Client: My target is amicyanin from Nocardia, possibly a single domain of it: MKFSPATLTVKTGDTVTWKFADRVPHAVQGIGDAAMGINSPIFTKGEWSYTFPVAGTYRYLCPLHPDMRGTVTVQ

My starting antibody Fv is: VH: QVQLVQSGAEVKKPGSSVKVSCKASGGISRSYFIHWVRQAPGQGLEWMGGILPSHDYADYNQRFKGRVTITADESTSTAYMELSSLRSEDTAVYYCARINIYVRRGRAFDYWGQGTLVTVSS VL: DIVMTQTPLSLSVTPGQPASISCRSSQSFDDDDDYTYLHWYLQKPGQSPQLLIYFVSNRDSGVPDRFSGSGSGTDFTLKISRVEAEDVGVYYCMQNLYPPYTFGQGTKLEIK

Backbone model:
Amino acid sequence: MKFSPATLTVKTGDTVTWKFADRVPHAVQGIGDAAMGINSPIFTKGEWSYTFPVAGTYRYLCPLHPDMRGTVTVQ
Amino acid sequence: QVQLVQSGAEVKKPGSSVKVSCKASGGISRSYFIHWVRQAPGQGLEWMGGILPSHDYADYNQRFKGRVTITADESTSTAYMELSSLRSEDTAVYYCARINIYVRRGRAFDYWGQGTLVTVSS
Amino acid sequence: DIVMTQTPLSLSVTPGQPASISCRSSQSFDDDDDYTYLHWYLQKPGQSPQLLIYFVSNRDSGVPDRFSGSGSGTDFTLKISRVEAEDVGVYYCMQNLYPPYTFGQGTKLEIK
Repeated sequence: MKFSPATLTVKTGDTVTWKFADRVPHAVQGIGDAAMGINSPIFTKGEWSYTFPVAGTYRYLCPLHPDMRGTVTVQ
Repeated sequence: QVQLVQSGAEVKKPGSSVKVSCKASGGISRSYFIHWVRQAPGQGLEWMGGILPSHDYADYNQRFKGRVTITADESTSTAYMELSSLRSEDTAVYYCARINIYVRRGRAFDYWGQGTLVTVSS
Repeated sequence: DIVMTQTPLSLSVTPGQPASISCRSSQSFDDDDDYTYLHWYLQKPGQSPQLLIYFVSNRDSGVPDRFSGSGSGTDFTLKISRVEAEDVGVYYCMQNLYPPYTFGQGTKLEIK
């Protein structure tokens, strides 16, 4: 299982939406203190969004599947 | 206070099955991932699998897939591990343990049950 | 499977002296240094395992500050600055990034 795309570049103020449809429960959880605001509920279907107010590199994972990872670069 | 309380010791014959229970005294939260880890006498720890009870989602160590079934009953706050086709090498203490996936500390096994000795002998 | 190799497999330590336990993984973890899924547990005689250190270097609540963890890549270390009698037991490292989750073979610490 993987996030697709695994890397994404956006601008400050942009909103990123994660969608899951594979009927396996997932969540989106930020890695590190700067990404603490990235903390979705667990869901098997649907979407969750986060708006990035500050430039930086934000890594995240699924806490149920911690080898399932991605990165948002905010410029 | 969270406590994980497991069912009592069992003596089983080769070829039979065993089902061990693990009751969470503080209830099973939708964020609690309940795992099973076993320890053969004088040996190390071996991860067997886990369940997210709120979503009835189980994940297994492939070494046990086909012989292990992990389930949960939210109404009784209890998780179960059933191991079939028992062999003498399945003699071990079986532990349940918790991950709370929403907290940093919960990514490790922060609470463990007391263990259940399963002895497989003729 | 990721193999976690601990050295030494046993230690005999005079109270008040330091101890050091090494844990080496067969693959480097491709993750943030602050968020590496490497944890340490202590199993005291006759007890269940208990969490000591999570994410390489963070002490669990109630763990004395004489315990510290460090490392990166494939090499991780648990240190006890001054061993006490209550520290007797078997120490395990564990990774839970890549399934199947795996433990080191354990390091038995005894008091001399």

Where does it sit?

Consultant: It is modelled on several loops and neighbouring strands. The target offers a nonpolar patch around Pro25, Ile42 and Leu64, a polar Gln29, and positive charges at Arg59 and Arg69. Numbering is sequential along each chain. Every structure and effect on binding here comes from computation, not experiment.

Client: Take VH isoleucine 101 to phenylalanine with VL tyrosine 37 to arginine. The isoleucine touches target Ile42, Pro63 and Leu64, with a backbone hydrogen bond to Gln29; the tyrosine touches Leu61 and Pro66. Would this variant improve our hit?

Consultant: No, it is predicted to be a lateral change, so the start remains the baseline. Phenylalanine keeps the same contacts, suggesting room for a ring, while arginine retains only target Pro66.

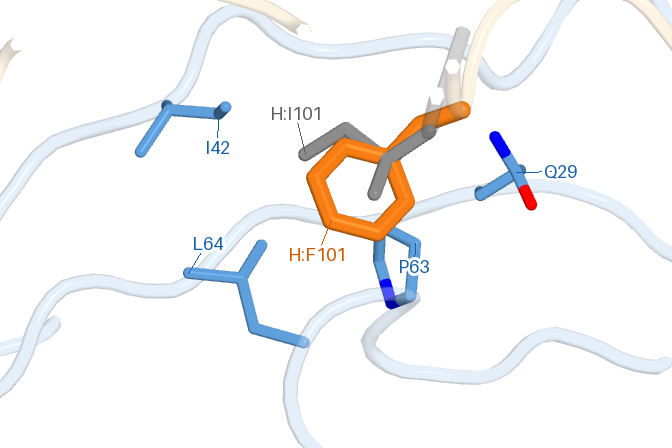
VH isoleucine 101 to phenylalanine beside target Gln29, Ile42, Pro63 and Leu64, with the old side chain gray, the new orange and the target blue. Dashes in these pictures mark polar contacts in a single prediction; the text counts only contacts that most of the models share.

Client: Consider VH histidine 55 to phenylalanine with VH arginine 107 to glycine. The histidine rests on target Pro25 and Ile42; the arginine hydrogen-bonds to Gln29. Is this variant worse at binding?

Consultant: No, it is predicted to be far better, and becomes the baseline. Phenylalanine keeps both contacts and adds target Thr44, while glycine makes no lasting contact. VL Tyr35 also gains a backbone hydrogen bond with target Arg69. A greasier ring plausibly suits the nonpolar patch, but either swap could be responsible.

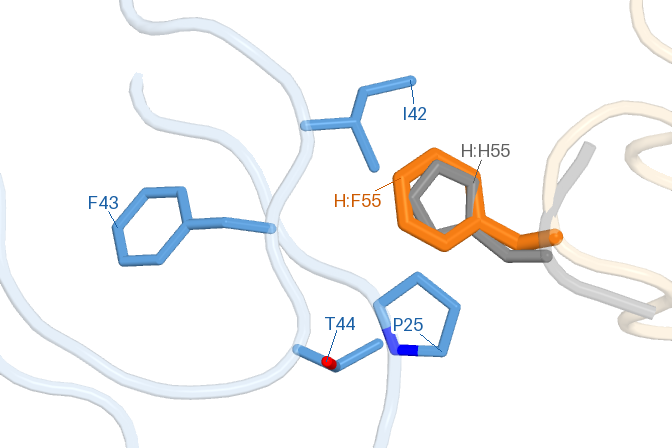
VH histidine 55 to phenylalanine, with target Pro25, Ile42, Phe43 and Thr44.

Client: What happens to affinity with VL tyrosine 37 to arginine and VL tyrosine 101 to leucine? The first now touches target Pro66; the second grazes Leu64.

Consultant: Predicted affinity falls, and the baseline stays. Arginine still meets target Pro66, but leucine has no stable partner. VH Val103 loses its bond to target Gln29, and VL Asp32 its salt bridge to Arg69. These losses may outweigh new contacts between VH Tyr102 and target Ile42.

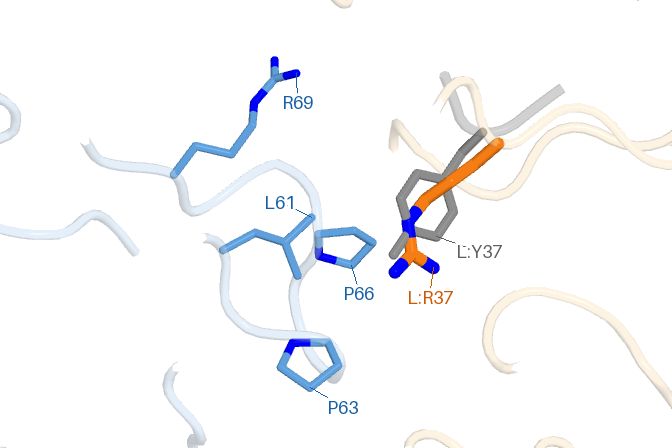
VL tyrosine 37 to arginine, with target Leu61, Pro63, Pro66 and Arg69.

Client: Would VH tyrosine 57 to phenylalanine with VH arginine 104 to phenylalanine improve things? The tyrosine lies against target Val24 and Pro25 and hydrogen-bonds to His65. The arginine bonds to the Gly32 backbone and touches Met36.

Consultant: No, a large predicted setback, so neither is kept. The variant cannot be placed reliably, leaving its contacts unknown. Phenylalanine can make neither side-chain hydrogen bond, which may explain the loss.

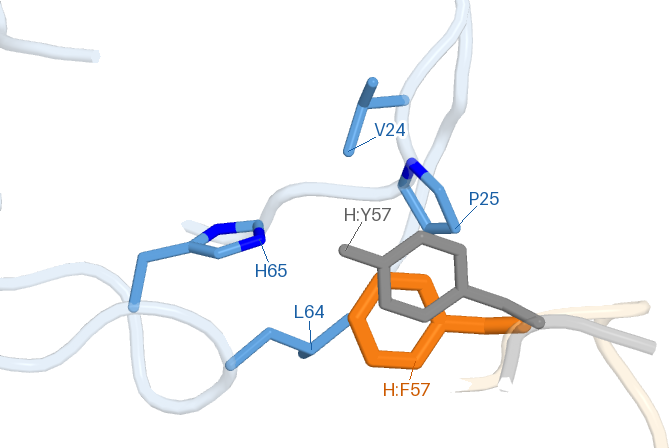
VH tyrosine 57 to phenylalanine, overlaid on the baseline pose near target Val24, Pro25 and His65.

Client: Is VH tyrosine 57 to lysine with VH tyrosine 102 to alanine worse than the baseline? The first meets target Val24, Pro25 and His65; the second only brushes Gln29 and Asn39.

Consultant: Yes, it is predicted to be far worse and is dropped. No trustworthy complex emerges. Lysine may replace a flat ring poorly, though the alanine could also unsettle its loop.

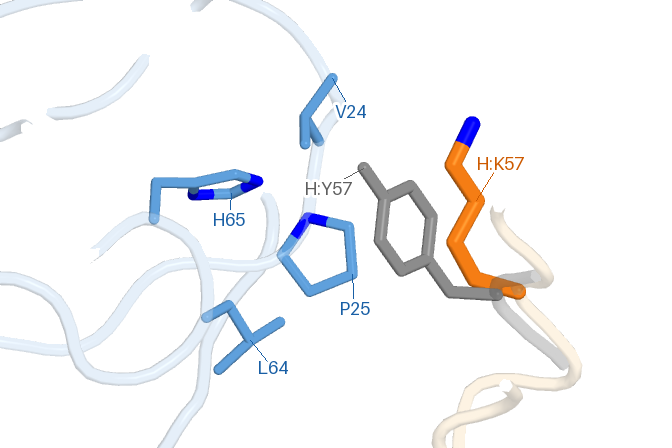
VH tyrosine 57 to lysine, overlaid on the baseline pose near target Val24, Pro25 and His65.

Client: Describe the effect of VH phenylalanine 33 to asparagine with VL leucine 97 to glycine. The phenylalanine covers target Leu64, and the leucine Pro66 and Asp67.

Consultant: Predicted affinity falls sharply, so the baseline stands. The binding geometry is uncertain, but both swaps remove nonpolar surface that probably helps seat the antibody.

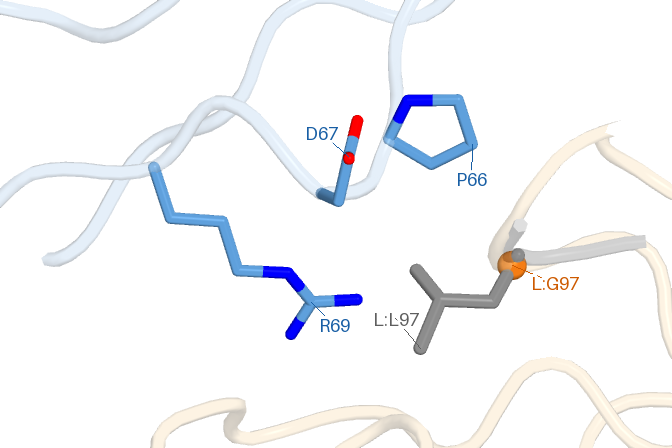
VL leucine 97 to glycine, overlaid on the baseline pose near target Pro66, Asp67 and Arg69.

Client: Would VH isoleucine 101 to threonine with VL aspartate 30 to leucine be a step up? The isoleucine touches target Ile42 and bonds through its backbone to Gln29; the aspartate skims Arg69.

Consultant: Yes, a predicted improvement, and both carry forward. Threonine preserves those interactions, while leucine has no persistent contact in this model. The contacts do not explain the gain.

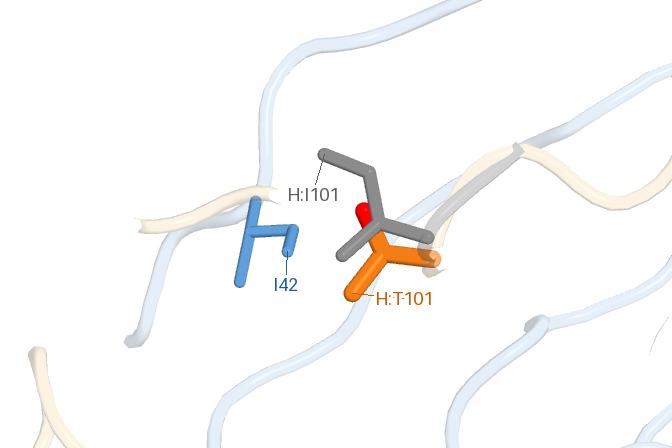
VH isoleucine 101 to threonine, with target Ile42.

Client: Is VH tyrosine 57 to glycine with VH threonine 101 to histidine worse? The tyrosine still engages target Val24, Pro25 and His65, and the threonine Gln29 and Ile42.

Consultant: Yes, far worse by prediction, with no dependable placement, and it is set aside. Glycine removes both ring and hydroxyl, a likely cost, although histidine may contribute.

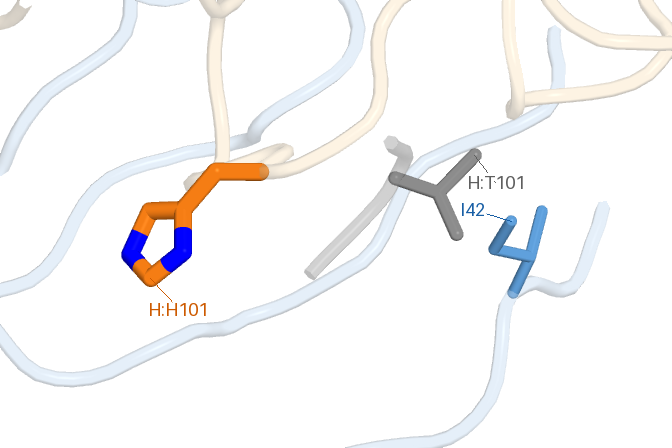
VH threonine 101 to histidine, overlaid on the baseline pose near target Ile42.

Client: How does affinity respond to VH arginine 30 to serine with VL leucine 97 to glutamate? The arginine hardly reaches target Ile42; the leucine sits against Pro66 and Asp67.

Consultant: Predicted affinity rises, giving a new baseline. Serine remains marginal. Glutamate keeps target Pro66, bonds backbone to backbone with Asp67 and forms a salt bridge with Arg69, while VH Val103 gains target Ile31. Charge pairing is a plausible cause, though the swaps are not separated.

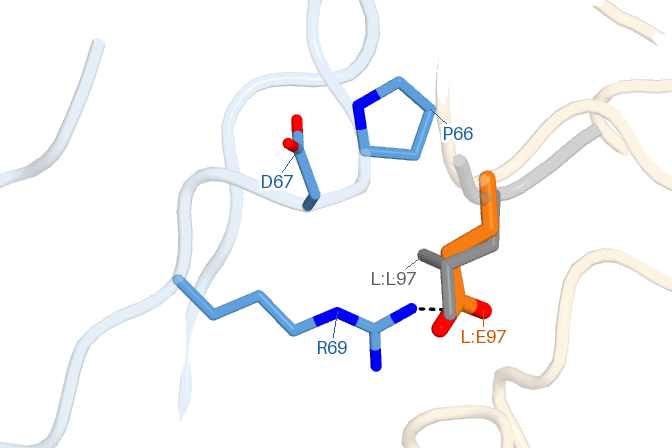
VL leucine 97 to glutamate, with target Pro66, Asp67 and Arg69.

Client: Would VH valine 103 to isoleucine with VL tyrosine 35 to aspartate improve our hit? The valine nestles among target Gln29, Ile31 and Leu61, with a backbone bond to Gln29. The tyrosine touches Ile31 and has a backbone bond to Arg69.

Consultant: No, a large computed setback, and neither stays. Aspartate keeps those contacts and adds salt bridges to target Arg59 and Arg69, but isoleucine merely grazes Gln29. VH Thr101 also loses target Ile42. Extra bulk may dislodge the VH loop, costing more than the salt bridges repay.

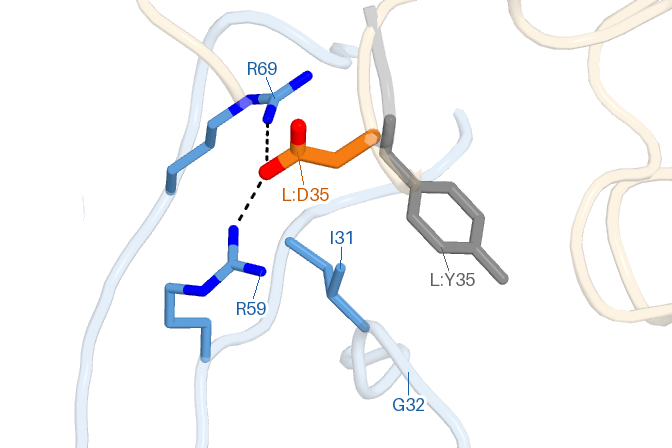
VL tyrosine 35 to aspartate, with target Ile31, Gly32, Arg59 and Arg69.

Client: Is VH leucine 52 to valine with VL leucine 30 to threonine worse? The first spans target Pro25, Ile42 and Leu64; the second now leans on Arg69.

Consultant: Yes, predicted binding is far worse, so the baseline holds. The model settles on no reliable arrangement. Both replacements are shorter, and valine may fail to span the nonpolar patch.

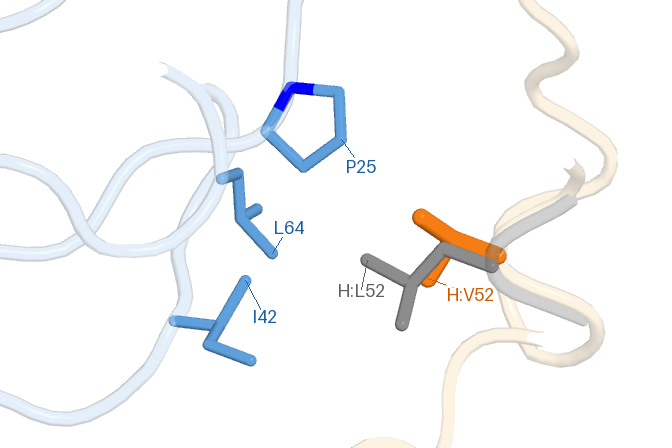
VH leucine 52 to valine, overlaid on the baseline pose near target Pro25, Ile42 and Leu64.

Client: Describe the change from VH arginine 104 to glycine with VL tyrosine 37 to glutamine. The arginine bonds to the target backbone at Gly30 and Gly32 and touches Met36; the tyrosine meets Leu61 and Pro66.

Consultant: Predicted affinity falls steeply, and both are discarded. The new contacts are uncertain. Losing arginine's hydrogen-bond donors, tyrosine's broad ring, or both could account for it.

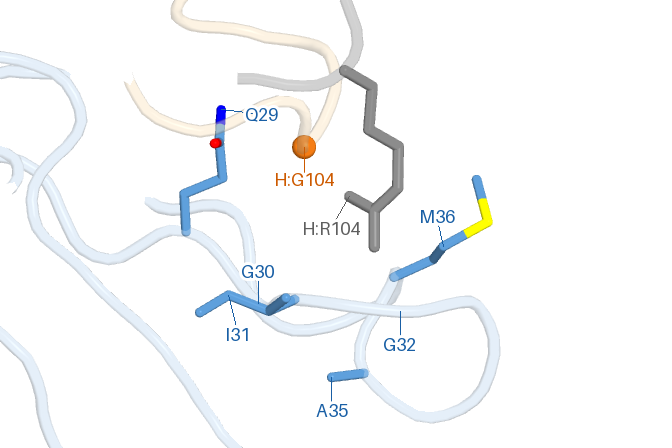
VH arginine 104 to glycine, with target Gly30, Gly32 and Met36.

Client: Would VH leucine 52 to phenylalanine with VL glutamate 97 to tyrosine help? The leucine covers target Pro25, Ile42 and Leu64; the glutamate engages Pro66, Asp67 and Arg69.

Consultant: No, it is a large predicted setback and is not kept. Phenylalanine touches the same residues, while tyrosine trades the salt bridge for a hydrogen bond. VH Val103 and VL Asp33 lose target Ile31, and VH Arg104 loses its Gly32 bond. Lost charge or added bulk may be responsible.

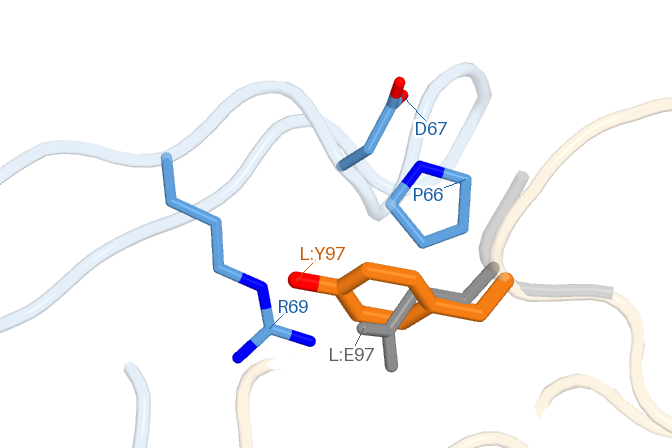
VL glutamate 97 to tyrosine, with target Pro66, Asp67 and Arg69.

Client: Is VH tyrosine 57 to valine with VL leucine 30 to valine worse? The tyrosine contacts target Val24, Pro25 and His65, and the leucine Arg69.

Consultant: Yes, it is expected to bind far worse, leaving the baseline unchanged. Its position on the target is unresolved. Valine lacks the reach and hydroxyl to bond with target His65, which may matter, although the VL swap could share the blame.

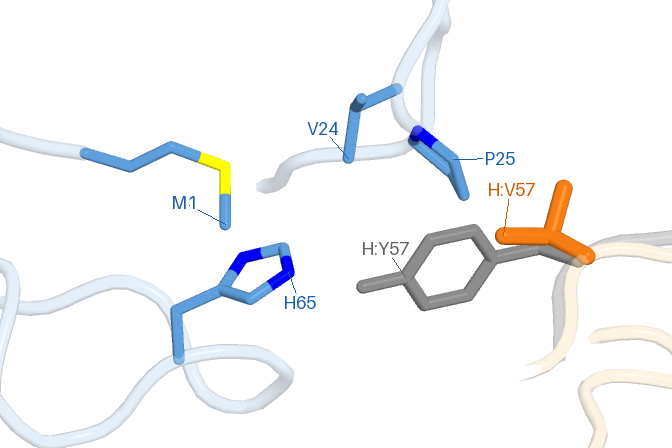
VH tyrosine 57 to valine, overlaid on the baseline pose near target Val24, Pro25 and His65.

Client: What follows from VH isoleucine 99 to histidine with VH threonine 101 to isoleucine? Ile99 has no regular target contact; the threonine touches target Ile42 and Leu64 and bonds to Gln29.

Consultant: Predicted affinity holds steady, as does the baseline. Histidine also finds no lasting partner. Isoleucine adds target Pro63 but loses the Gln29 bond, and VH Leu52 slips off target Pro25 and Ile42, while VL Asp31 gains Arg69. Gains and losses may cancel.

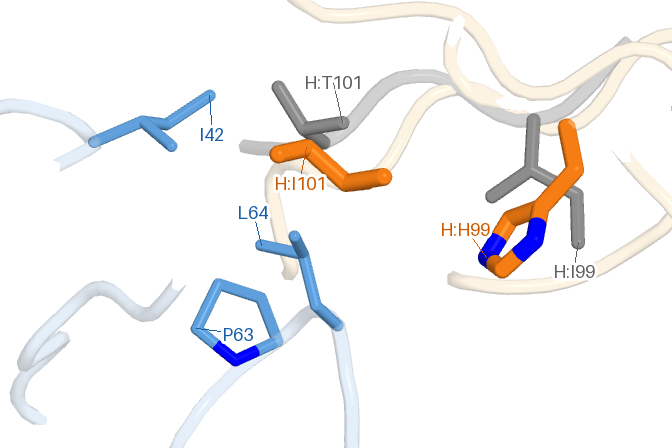
VH threonine 101 to isoleucine and VH isoleucine 99 to histidine, with target Ile42, Pro63 and Leu64.

Client: Which design comes out best?

Consultant: The current baseline, predicted to bind far better than the start. It carries Ser30, Phe55, Thr101 and Gly107 in VH, and Leu30 and Glu97 in VL: VH: QVQLVQSGAEVKKPGSSVKVSCKASGGISSSYFIHWVRQAPGQGLEWMGGILPSFDYADYNQRFKGRVTITADESTSTAYMELSSLRSEDTAVYYCARINTYVRRGGAFDYWGQGTLVTVSS VL: DIVMTQTPLSLSVTPGQPASISCRSSQSFLDDDDYTYLHWYLQKPGQSPQLLIYFVSNRDSGVPDRFSGSGSGTDFTLKISRVEAEDVGVYYCMQNEYPPYTFGQGTKLEIK

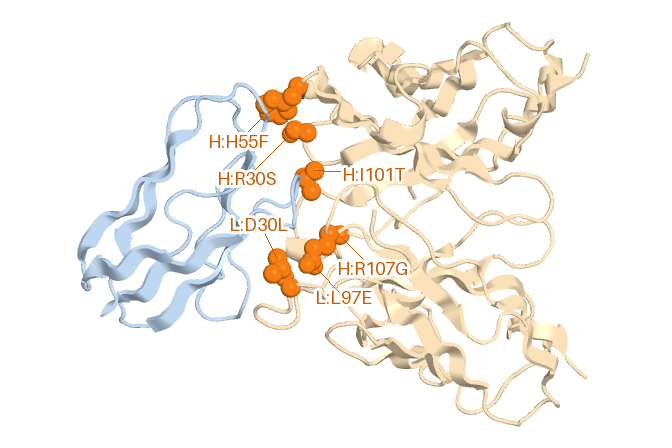
The whole final complex, with the target pale blue, the binder pale orange and side chains that differ from the start as orange spheres.

Client: What does this target want from a binder?

Consultant: Every swap comes paired, so individual preferences are inferences. The predictions favor nonpolar cover over target Pro25, Ile42 and Leu64, supplied by VH Phe33, Leu52 and Phe55. They also favor VH Tyr57 bonding to target His65, a compact VH Val103 beside Gln29, and VH Arg104 donating hydrogen bonds to the target backbone. VH position 101 seems more tolerant, accepting threonine, isoleucine or phenylalanine.

In VL, they favor acidic Asp32, Asp33 and Glu97 facing target Arg59 and Arg69, with the rings of VL Tyr35 and Tyr37 covering target Ile31, Leu61 and Pro66. They argue against replacing VH Tyr57 or Arg104, resizing VH Leu52, or accepting extra salt bridges in a design that loses its close packing.